# Interface mutations in a minibinder against UreE

The target is the bacterial urease accessory protein UreE.

Target sequence: MLEFTQRIEEGTAYDCVISLDYDSRKRGRLKVVTDSGESAGIFLKRGTVLLDGDCLRSEDGRTVIIRAAPEPLVEATTDNSLIFAKTCYHLGNRHTPIEITELIVRFQPDHVLANMCSDWGLTVKNVERPFYPESGAYGKHAEHRHGH

Starting binder sequence: SEEEEDEEDLRDLRRKLGNLLNLYAQGSMSEELAKEFANAYIYQYAPGPDEEPVKKEAEEFEKRLEEVKKKLEAQQ

Co-folded model of the target and the binder:
Amino acid sequence: MLEFTQRIEEGTAYDCVISLDYDSRKRGRLKVVTDSGESAGIFLKRGTVLLDGDCLRSEDGRTVIIRAAPEPLVEATTDNSLIFAKTCYHLGNRHTPIEITELIVRFQPDHVLANMCSDWGLTVKNVERPFYPESGAYGKHAEHRHGH
Amino acid sequence: SEEEEDEEDLRDLRRKLGNLLNLYAQGSMSEELAKEFANAYIYQYAPGPDEEPVKKEAEEFEKRLEEVKKKLEAQQ
């Protein structure tokens, strides 16, 4: 089994691809299958967050790039910018990871949140897409400030 | 602690498998795709000697999936 133990500089040439959903990209230690079908393991510090485009190296010198895998998401859309802004505000207050694009918000399946979006007038549907949630205004930076 | 993190991981697995069942039952996801996601989730959560709780979750998912399938077929 391939063992990827080292994060390396982005832009490195890579031998293979590992596609992971959002929850898996946050674990740091997990079993995976490469996109070519090879069994592999990621063995980084527990809780290490991997981003789409991050590169890892195995002990035997193999290099992999991390890609965001398609996963089930709820997609809420509207053509009303005020409704959209209020929706993202309320979802953020619930500490829900959300992906924000132009008048489209996506989040992991949650029937309560989906119903709330529908009640607020957004069109809600289930999709299978890569998930790129916003990091938030105070994510890691807020933690670093508290650690000073 | 490691024990608390393992319990959270198992709860996450249960939630993700439950979501797949709901999407399948609603007609929003095919049986094949639900099984593909479930297999990937289960593989990622199958640690070595402590795999028994994950096996139980995998068996429950298959049971629940079959129950939903029978209900959908009965609608014919």

All structures and changes in binding described here are computed predictions, and none has been checked by experiment.

## Contacts along the first two helices

Step 1 applies Q44->N + A46->D to the starting binder, which serves as the parent, the best design so far. Binder Q44, in helix 2, hydrogen bonds to target S24 and, through its backbone, to R27, while resting against L30. Binder A46, in the following loop, makes a backbone hydrogen bond to target K31. The pair is predicted to destabilize the complex strongly. No reliable binding geometry emerges, and the effect of the shorter amide cannot be separated from that of the added charge.

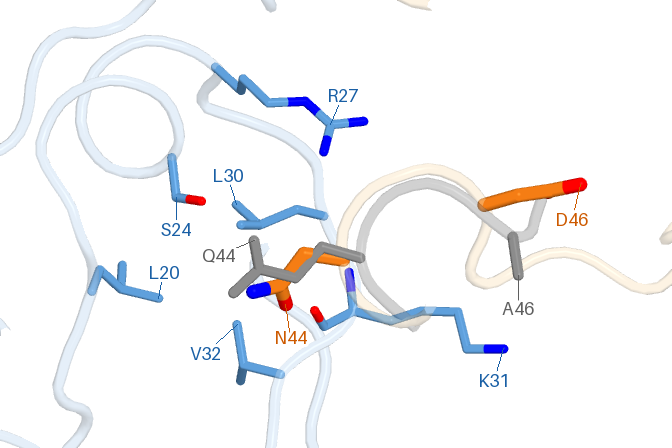
Q44->N + A46->D overlaid on the parent's pose, with old side chains in gray, new ones in orange and target residues, including S24, R27, L30 and K31, in blue. The close-ups each come from a single predicted structure, whose polar contacts are dashed; only those that persist from model to model count as bonds in the text.

Step 2, D6->L, replaces a helix 1 aspartate that forms a salt bridge with target R46. This mutation is predicted to destabilize the complex, and the binder's placement becomes uncertain. Leucine cannot pair with the arginine's charge, which probably accounts for the loss.

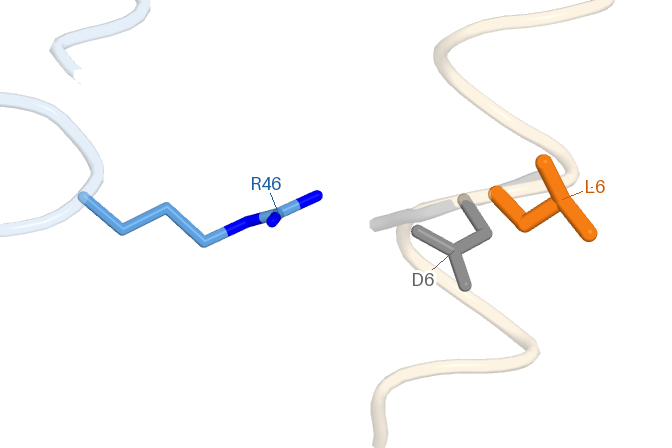
D6->L superimposed on the parent's pose beside target R46.

In step 3, F37->E + Y41->R changes two aromatic residues of helix 2. Binder F37 lies against target P70, E71, P72 and E128, whereas Y41 only grazes target D21 and P72. A large destabilization is predicted, with no dependable model of the bound state. A glutamate could be repelled by target E71 and E128, although the arginine may also contribute.

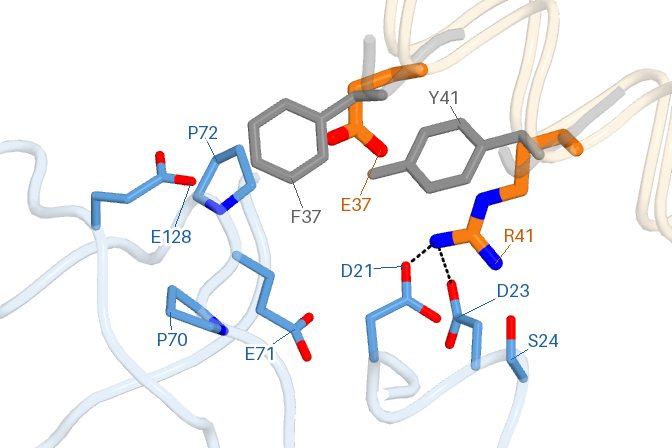
F37->E + Y41->R with target residues including D21, P70, E71, P72 and E128.

Step 4 makes Y43->L in helix 2, where the tyrosine covers target strand residues K31, V32 and V33. It is predicted to destabilize the complex greatly, and the leucine's contacts cannot be assigned. Hydrophobicity alone seems insufficient here, perhaps because a branched side chain cannot lie along the strand as a flat ring does.

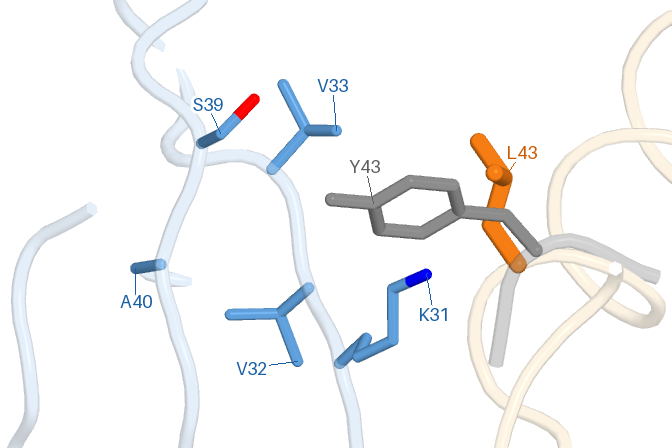
Y43->L placed on the parent's pose near target K31, V32 and V33.

Binder K16, in helix 1, forms salt bridges with target D21 and D23, and step 5 mutates it by K16->T. The complex is predicted to be much less stable, and the binder has no well-defined position. Threonine is short and neutral, so it presumably neither reaches nor compensates these neighboring carboxylates.

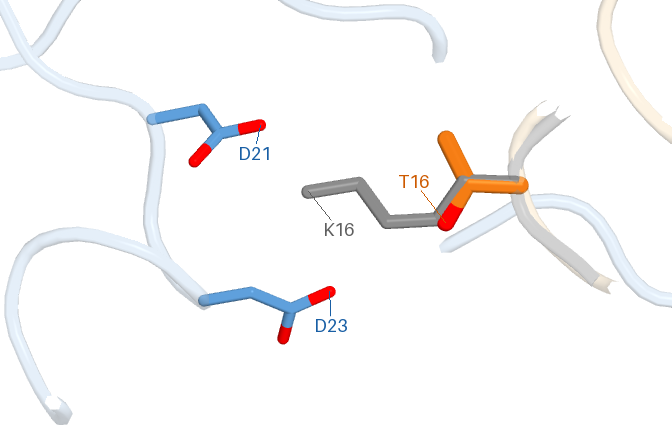
K16->T overlaid on the parent's pose with target D21 and D23.

## Helix 2 and its flanking loops

Step 6 introduces M29->I in the loop before helix 2, where the methionine touches target P72. The exchange is predicted to destabilize the complex sharply. Without a trustworthy bound model the cause is unclear, but β-branched isoleucine may lack the reach and flexibility needed to meet the proline ring.

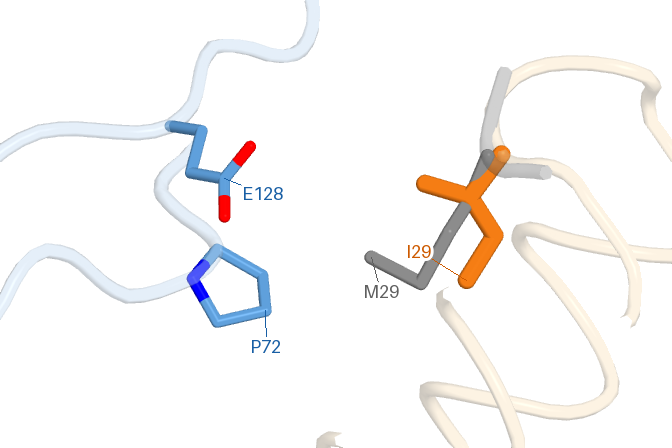
M29->I with target P72 and E128.

Step 7, A46->Q, alters the loop residue whose backbone hydrogen bonds to target K31. The prediction is a strong destabilization, with the docking left unresolved. Glutamine could in principle make the same backbone bond, so that contact does not explain the result. Limited room for a larger side chain would fit both this step and step 1.

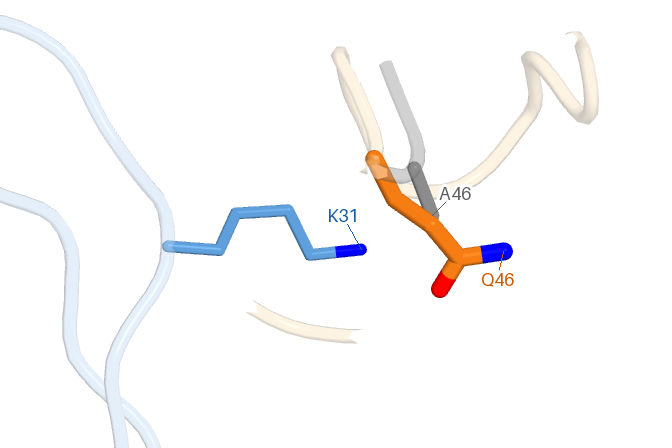
A46->Q superimposed on the parent's pose next to target K31.

In step 8, F37->Q alone replaces the ring that sits against target P70, E71, P72 and E128. It is predicted to destabilize the complex severely, and no credible arrangement of the partners is obtained. Because glutamine is neutral, loss of aromatic packing appears costly even without the charge introduced in step 3.

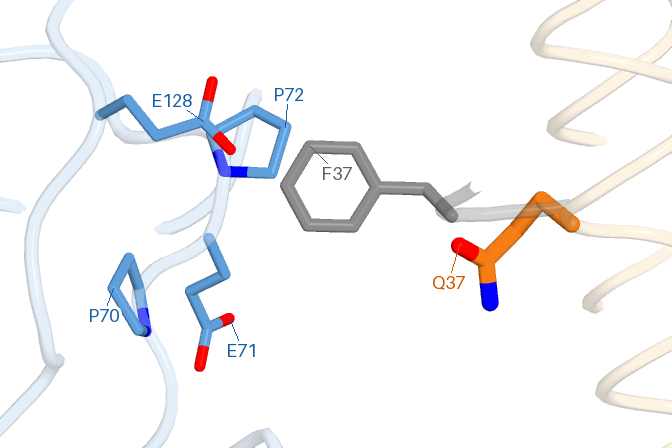
F37->Q with target P70, E71, P72 and E128.

Step 9 tests Y43->A at the tyrosine lying across target K31, V32 and V33. A large loss of complex stability is predicted, and the resulting interface is undefined. Together with step 4, this suggests that the strand needs a broad side chain, for which neither a methyl group nor leucine substitutes.

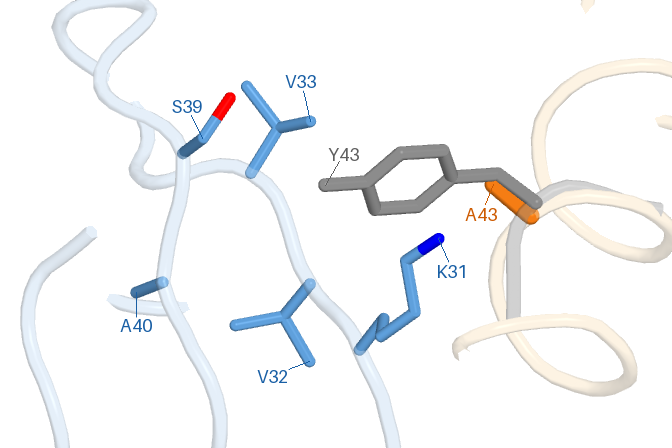
Y43->A placed on the parent's pose near target K31, V32 and V33.

## The binding face of helix 1

Step 10 combines K16->G + L23->K in helix 1. Binder K16 pairs with target D21 and D23, and binder L23 nestles against target P72 and N126. The combination is predicted to destabilize the complex greatly, leaving its geometry in doubt. Losing K16 may suffice, as step 5 suggests, but glycine could also loosen the helix, and the new lysine puts a charge at a packing site.

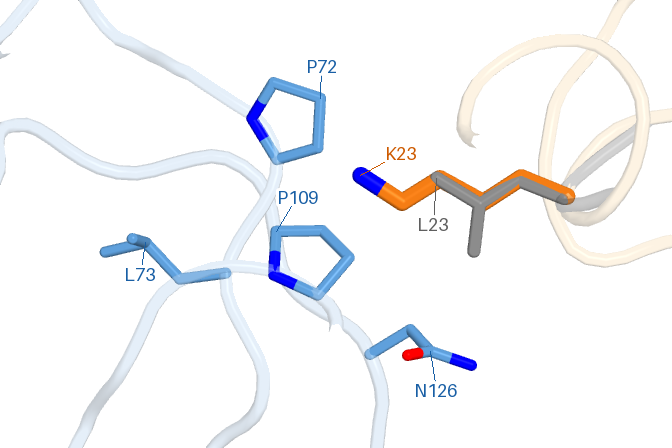
L23->K overlaid on the parent's pose with target P72, L73, P109 and N126.

Step 11, D9->P, exchanges a helix 1 aspartate that makes salt bridges with target R27 and R46. It is predicted to be strongly destabilizing, so the starting design remains the parent. The new contacts cannot be determined. Besides removing the charge, proline lacks the amide hydrogen used in helical hydrogen bonding and probably distorts the helix.

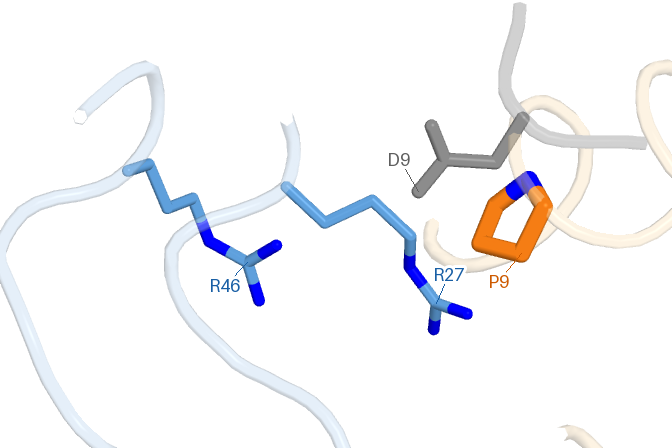
D9->P with target R27 and R46.

## Around target L30, E128 and R27

Step 12 makes P47->M in the loop after helix 2, where the proline has no persistent contact with the target. The mutation is predicted to stabilize the complex and is carried forward in the new parent. Binder M47 settles against target L30, K31 and F43. Its long, flexible side chain likely covers a largely nonpolar patch that proline could not reach.

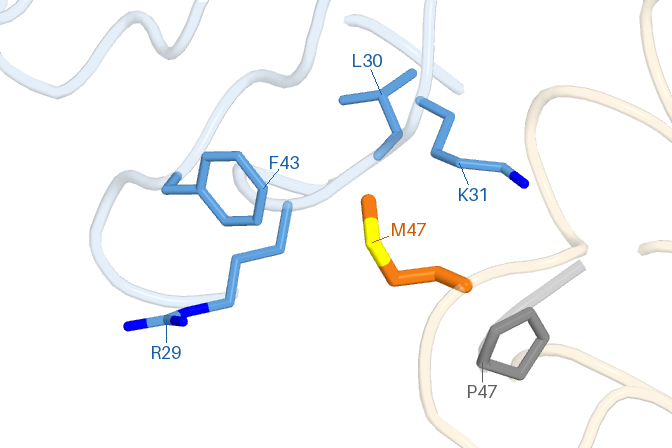
P47->M with target R29, L30, K31 and F43.

In step 13, L33->R replaces a helix 2 leucine that leans on target E128. A large stabilization of the complex is predicted, and this variant becomes the parent. Binder R33 preserves the packing and adds a salt bridge to E128, while elsewhere binder E8 pairs with target R46. Arginine plausibly suits the site because its aliphatic stem stands in for leucine while its charged tip complements the glutamate.

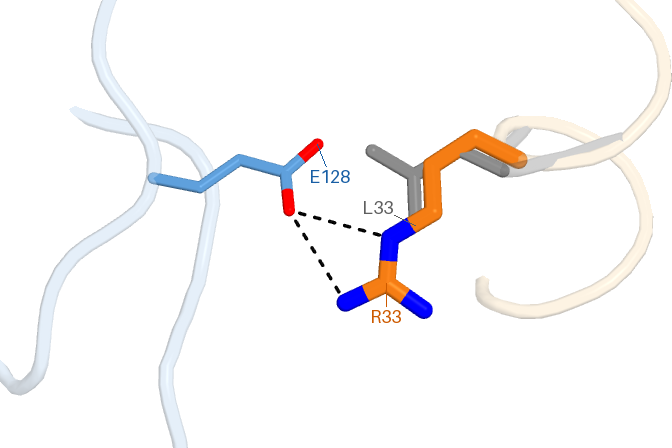
L33->R beside target E128.

Step 14 applies D9->S + D50->L. Binder D9 forms salt bridges with target R27 and R46, whereas D50, in helix 3, makes no lasting target contact. Together the mutations are predicted to stabilize the complex, and both pass into the parent.

Binder S9 and L50 each only brush target R27. Salt bridges from binder E5 and D6 to target R46, present at the start, return as the one from E8 disappears, and binder Y43 loses a hydrogen bond to target S39. These shifts do not clearly explain the gain, and neither mutation can be credited alone. The charge at position 9 does seem dispensable in this background, consistent with a backbone effect in step 11.

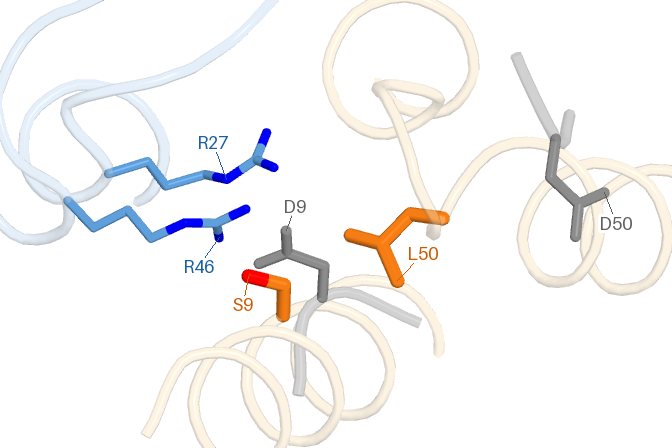
D9->S + D50->L with target R27 and R46.

## Around target P72, S24 and P109

Step 15 introduces Q26->H + F37->R. Binder Q26, in helix 1, has marginal contact with target N126, and binder F37 rests on target E71, P72 and E128. The pair is predicted to destabilize the complex strongly and is not retained.

Binder H26 has no consistent partner. Binder R37 stays against target E71 and P72 but leaves E128 and forms a salt bridge with D21, which also gains a hydrogen bond from binder Y41. Meanwhile, binder N19 loses its hold on target P109, and binder L23 parts from target N126. The new polar contacts may shift the binder at the expense of helix 1. This agrees with a preference for phenylalanine at position 37, although an effect of H26 is not excluded.

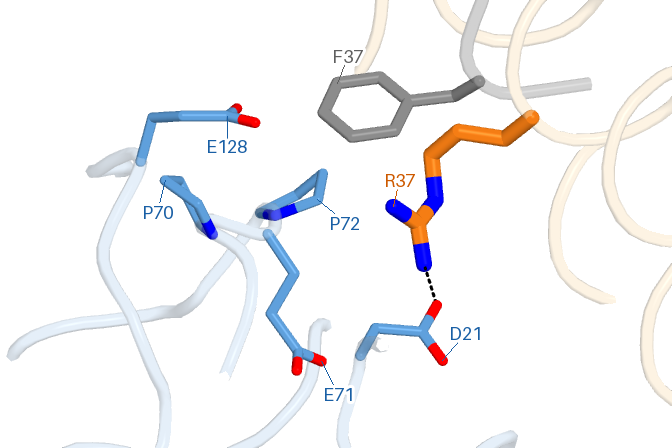
F37->R with target D21, P70, E71, P72 and E128.

Step 16, S9->N, changes the helix 1 serine that skims target R27. The stability of the complex is predicted to be essentially unchanged, and the parent keeps S9. Asparagine touches R27 just as lightly, and the salt bridge between binder D6 and target R46 is lost. Either small polar residue seems acceptable, probably because neither engages the target much.

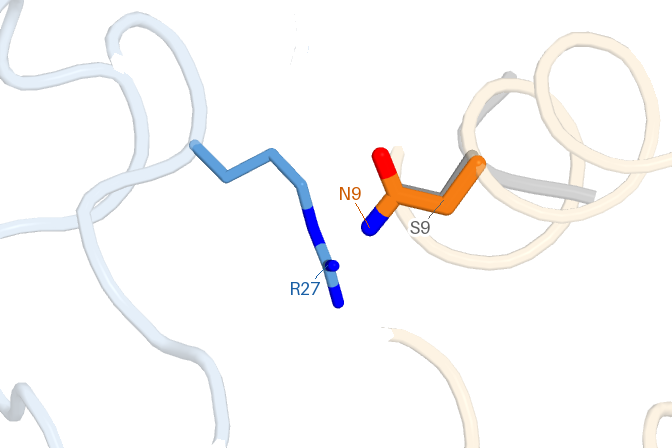
S9->N beside target R27.

Step 17 makes Q44->Y in helix 2. In the parent, this glutamine hydrogen bonds to target S24 and lies against L30, while its backbone bonds to target R27 and to the backbone of K31. The mutation is predicted to destabilize the complex greatly. Binder Y44 contacts target L20, L30 and V32 and retains the bond to R27, but those to S24 and K31 are gone. Extra nonpolar contact apparently cannot replace well-aligned hydrogen bonds, and a need for glutamine's particular length would also fit step 1.

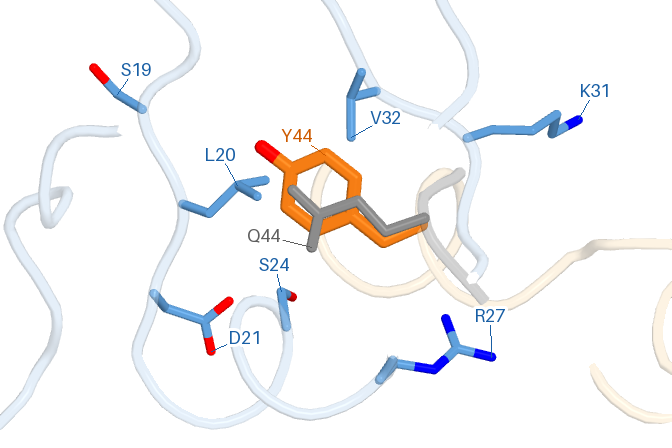
Q44->Y with target residues including L20, S24, R27, K31 and V32.

In step 18, N19->E replaces a helix 1 asparagine that sits against target P109 and hydrogen bonds to its backbone. The change is predicted to destabilize the complex. Binder E19 still touches P109 and hydrogen bonds to target H111, as does binder N22, but it also presses against the acidic target residue D110. Binder L23 trades target P72 for P109, and binder R33 loses its packing against target E128. Charge repulsion and disturbed packing likely outweigh the new hydrogen bonds.

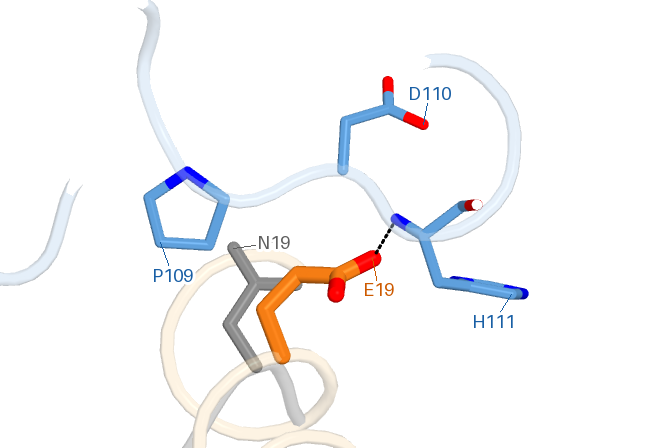
N19->E with target P109, D110 and H111.

## The interface as a whole

The best design is that of step 14, which carries D9->S + L33->R + P47->M + D50->L. It is predicted to form a far more stable complex than the starting binder, and its interface is modelled with confidence.

Final binder sequence: SEEEEDEESLRDLRRKLGNLLNLYAQGSMSEERAKEFANAYIYQYAMGPLEEPVKKEAEEFEKRLEEVKKKLEAQQ

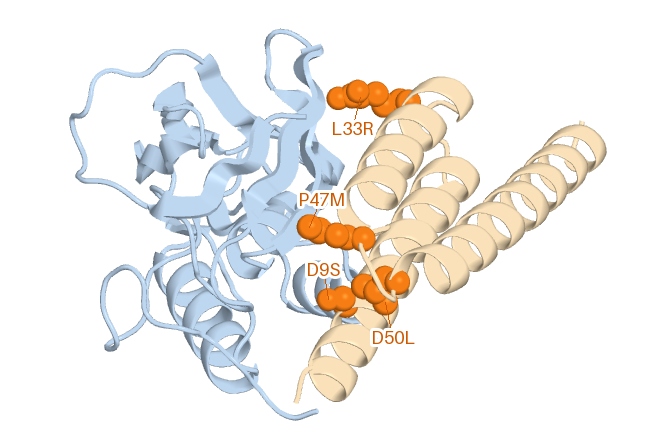
The whole final complex, with the target in pale blue, the binder in pale orange and side chains that differ from the start as orange spheres.

The predictions favor a binder that complements the exposed charges of UreE. Acidic binder residues E5 and D6 face target R46, basic R15 and K16 meet the target's D21 and D23 patch, and an arginine at position 33 both packs and pairs with target E128.

Packing appears to depend on shape as well as hydrophobicity. The favored side chains are aromatic at binder position 37, against target E71 and P72, and at position 43, along target K31 to V33. Flexible methionines suit position 29, which meets target P72 alongside binder L23, and position 47, against target L30 and F43. Neutral amides are preferred at position 44, for the hydrogen bond to target S24, and at position 19, for the bond to the backbone of target P109. Position 46 seems best kept small, while position 9 accepts serine or asparagine.

The predictions argue against proline within helix 1, removal of the charges on binder D6 or K16, nonaromatic residues at positions 37 and 43, and a carboxylate beside target D110. They also disfavor mutations that add new contacts at the cost of existing hydrogen bonds and packing.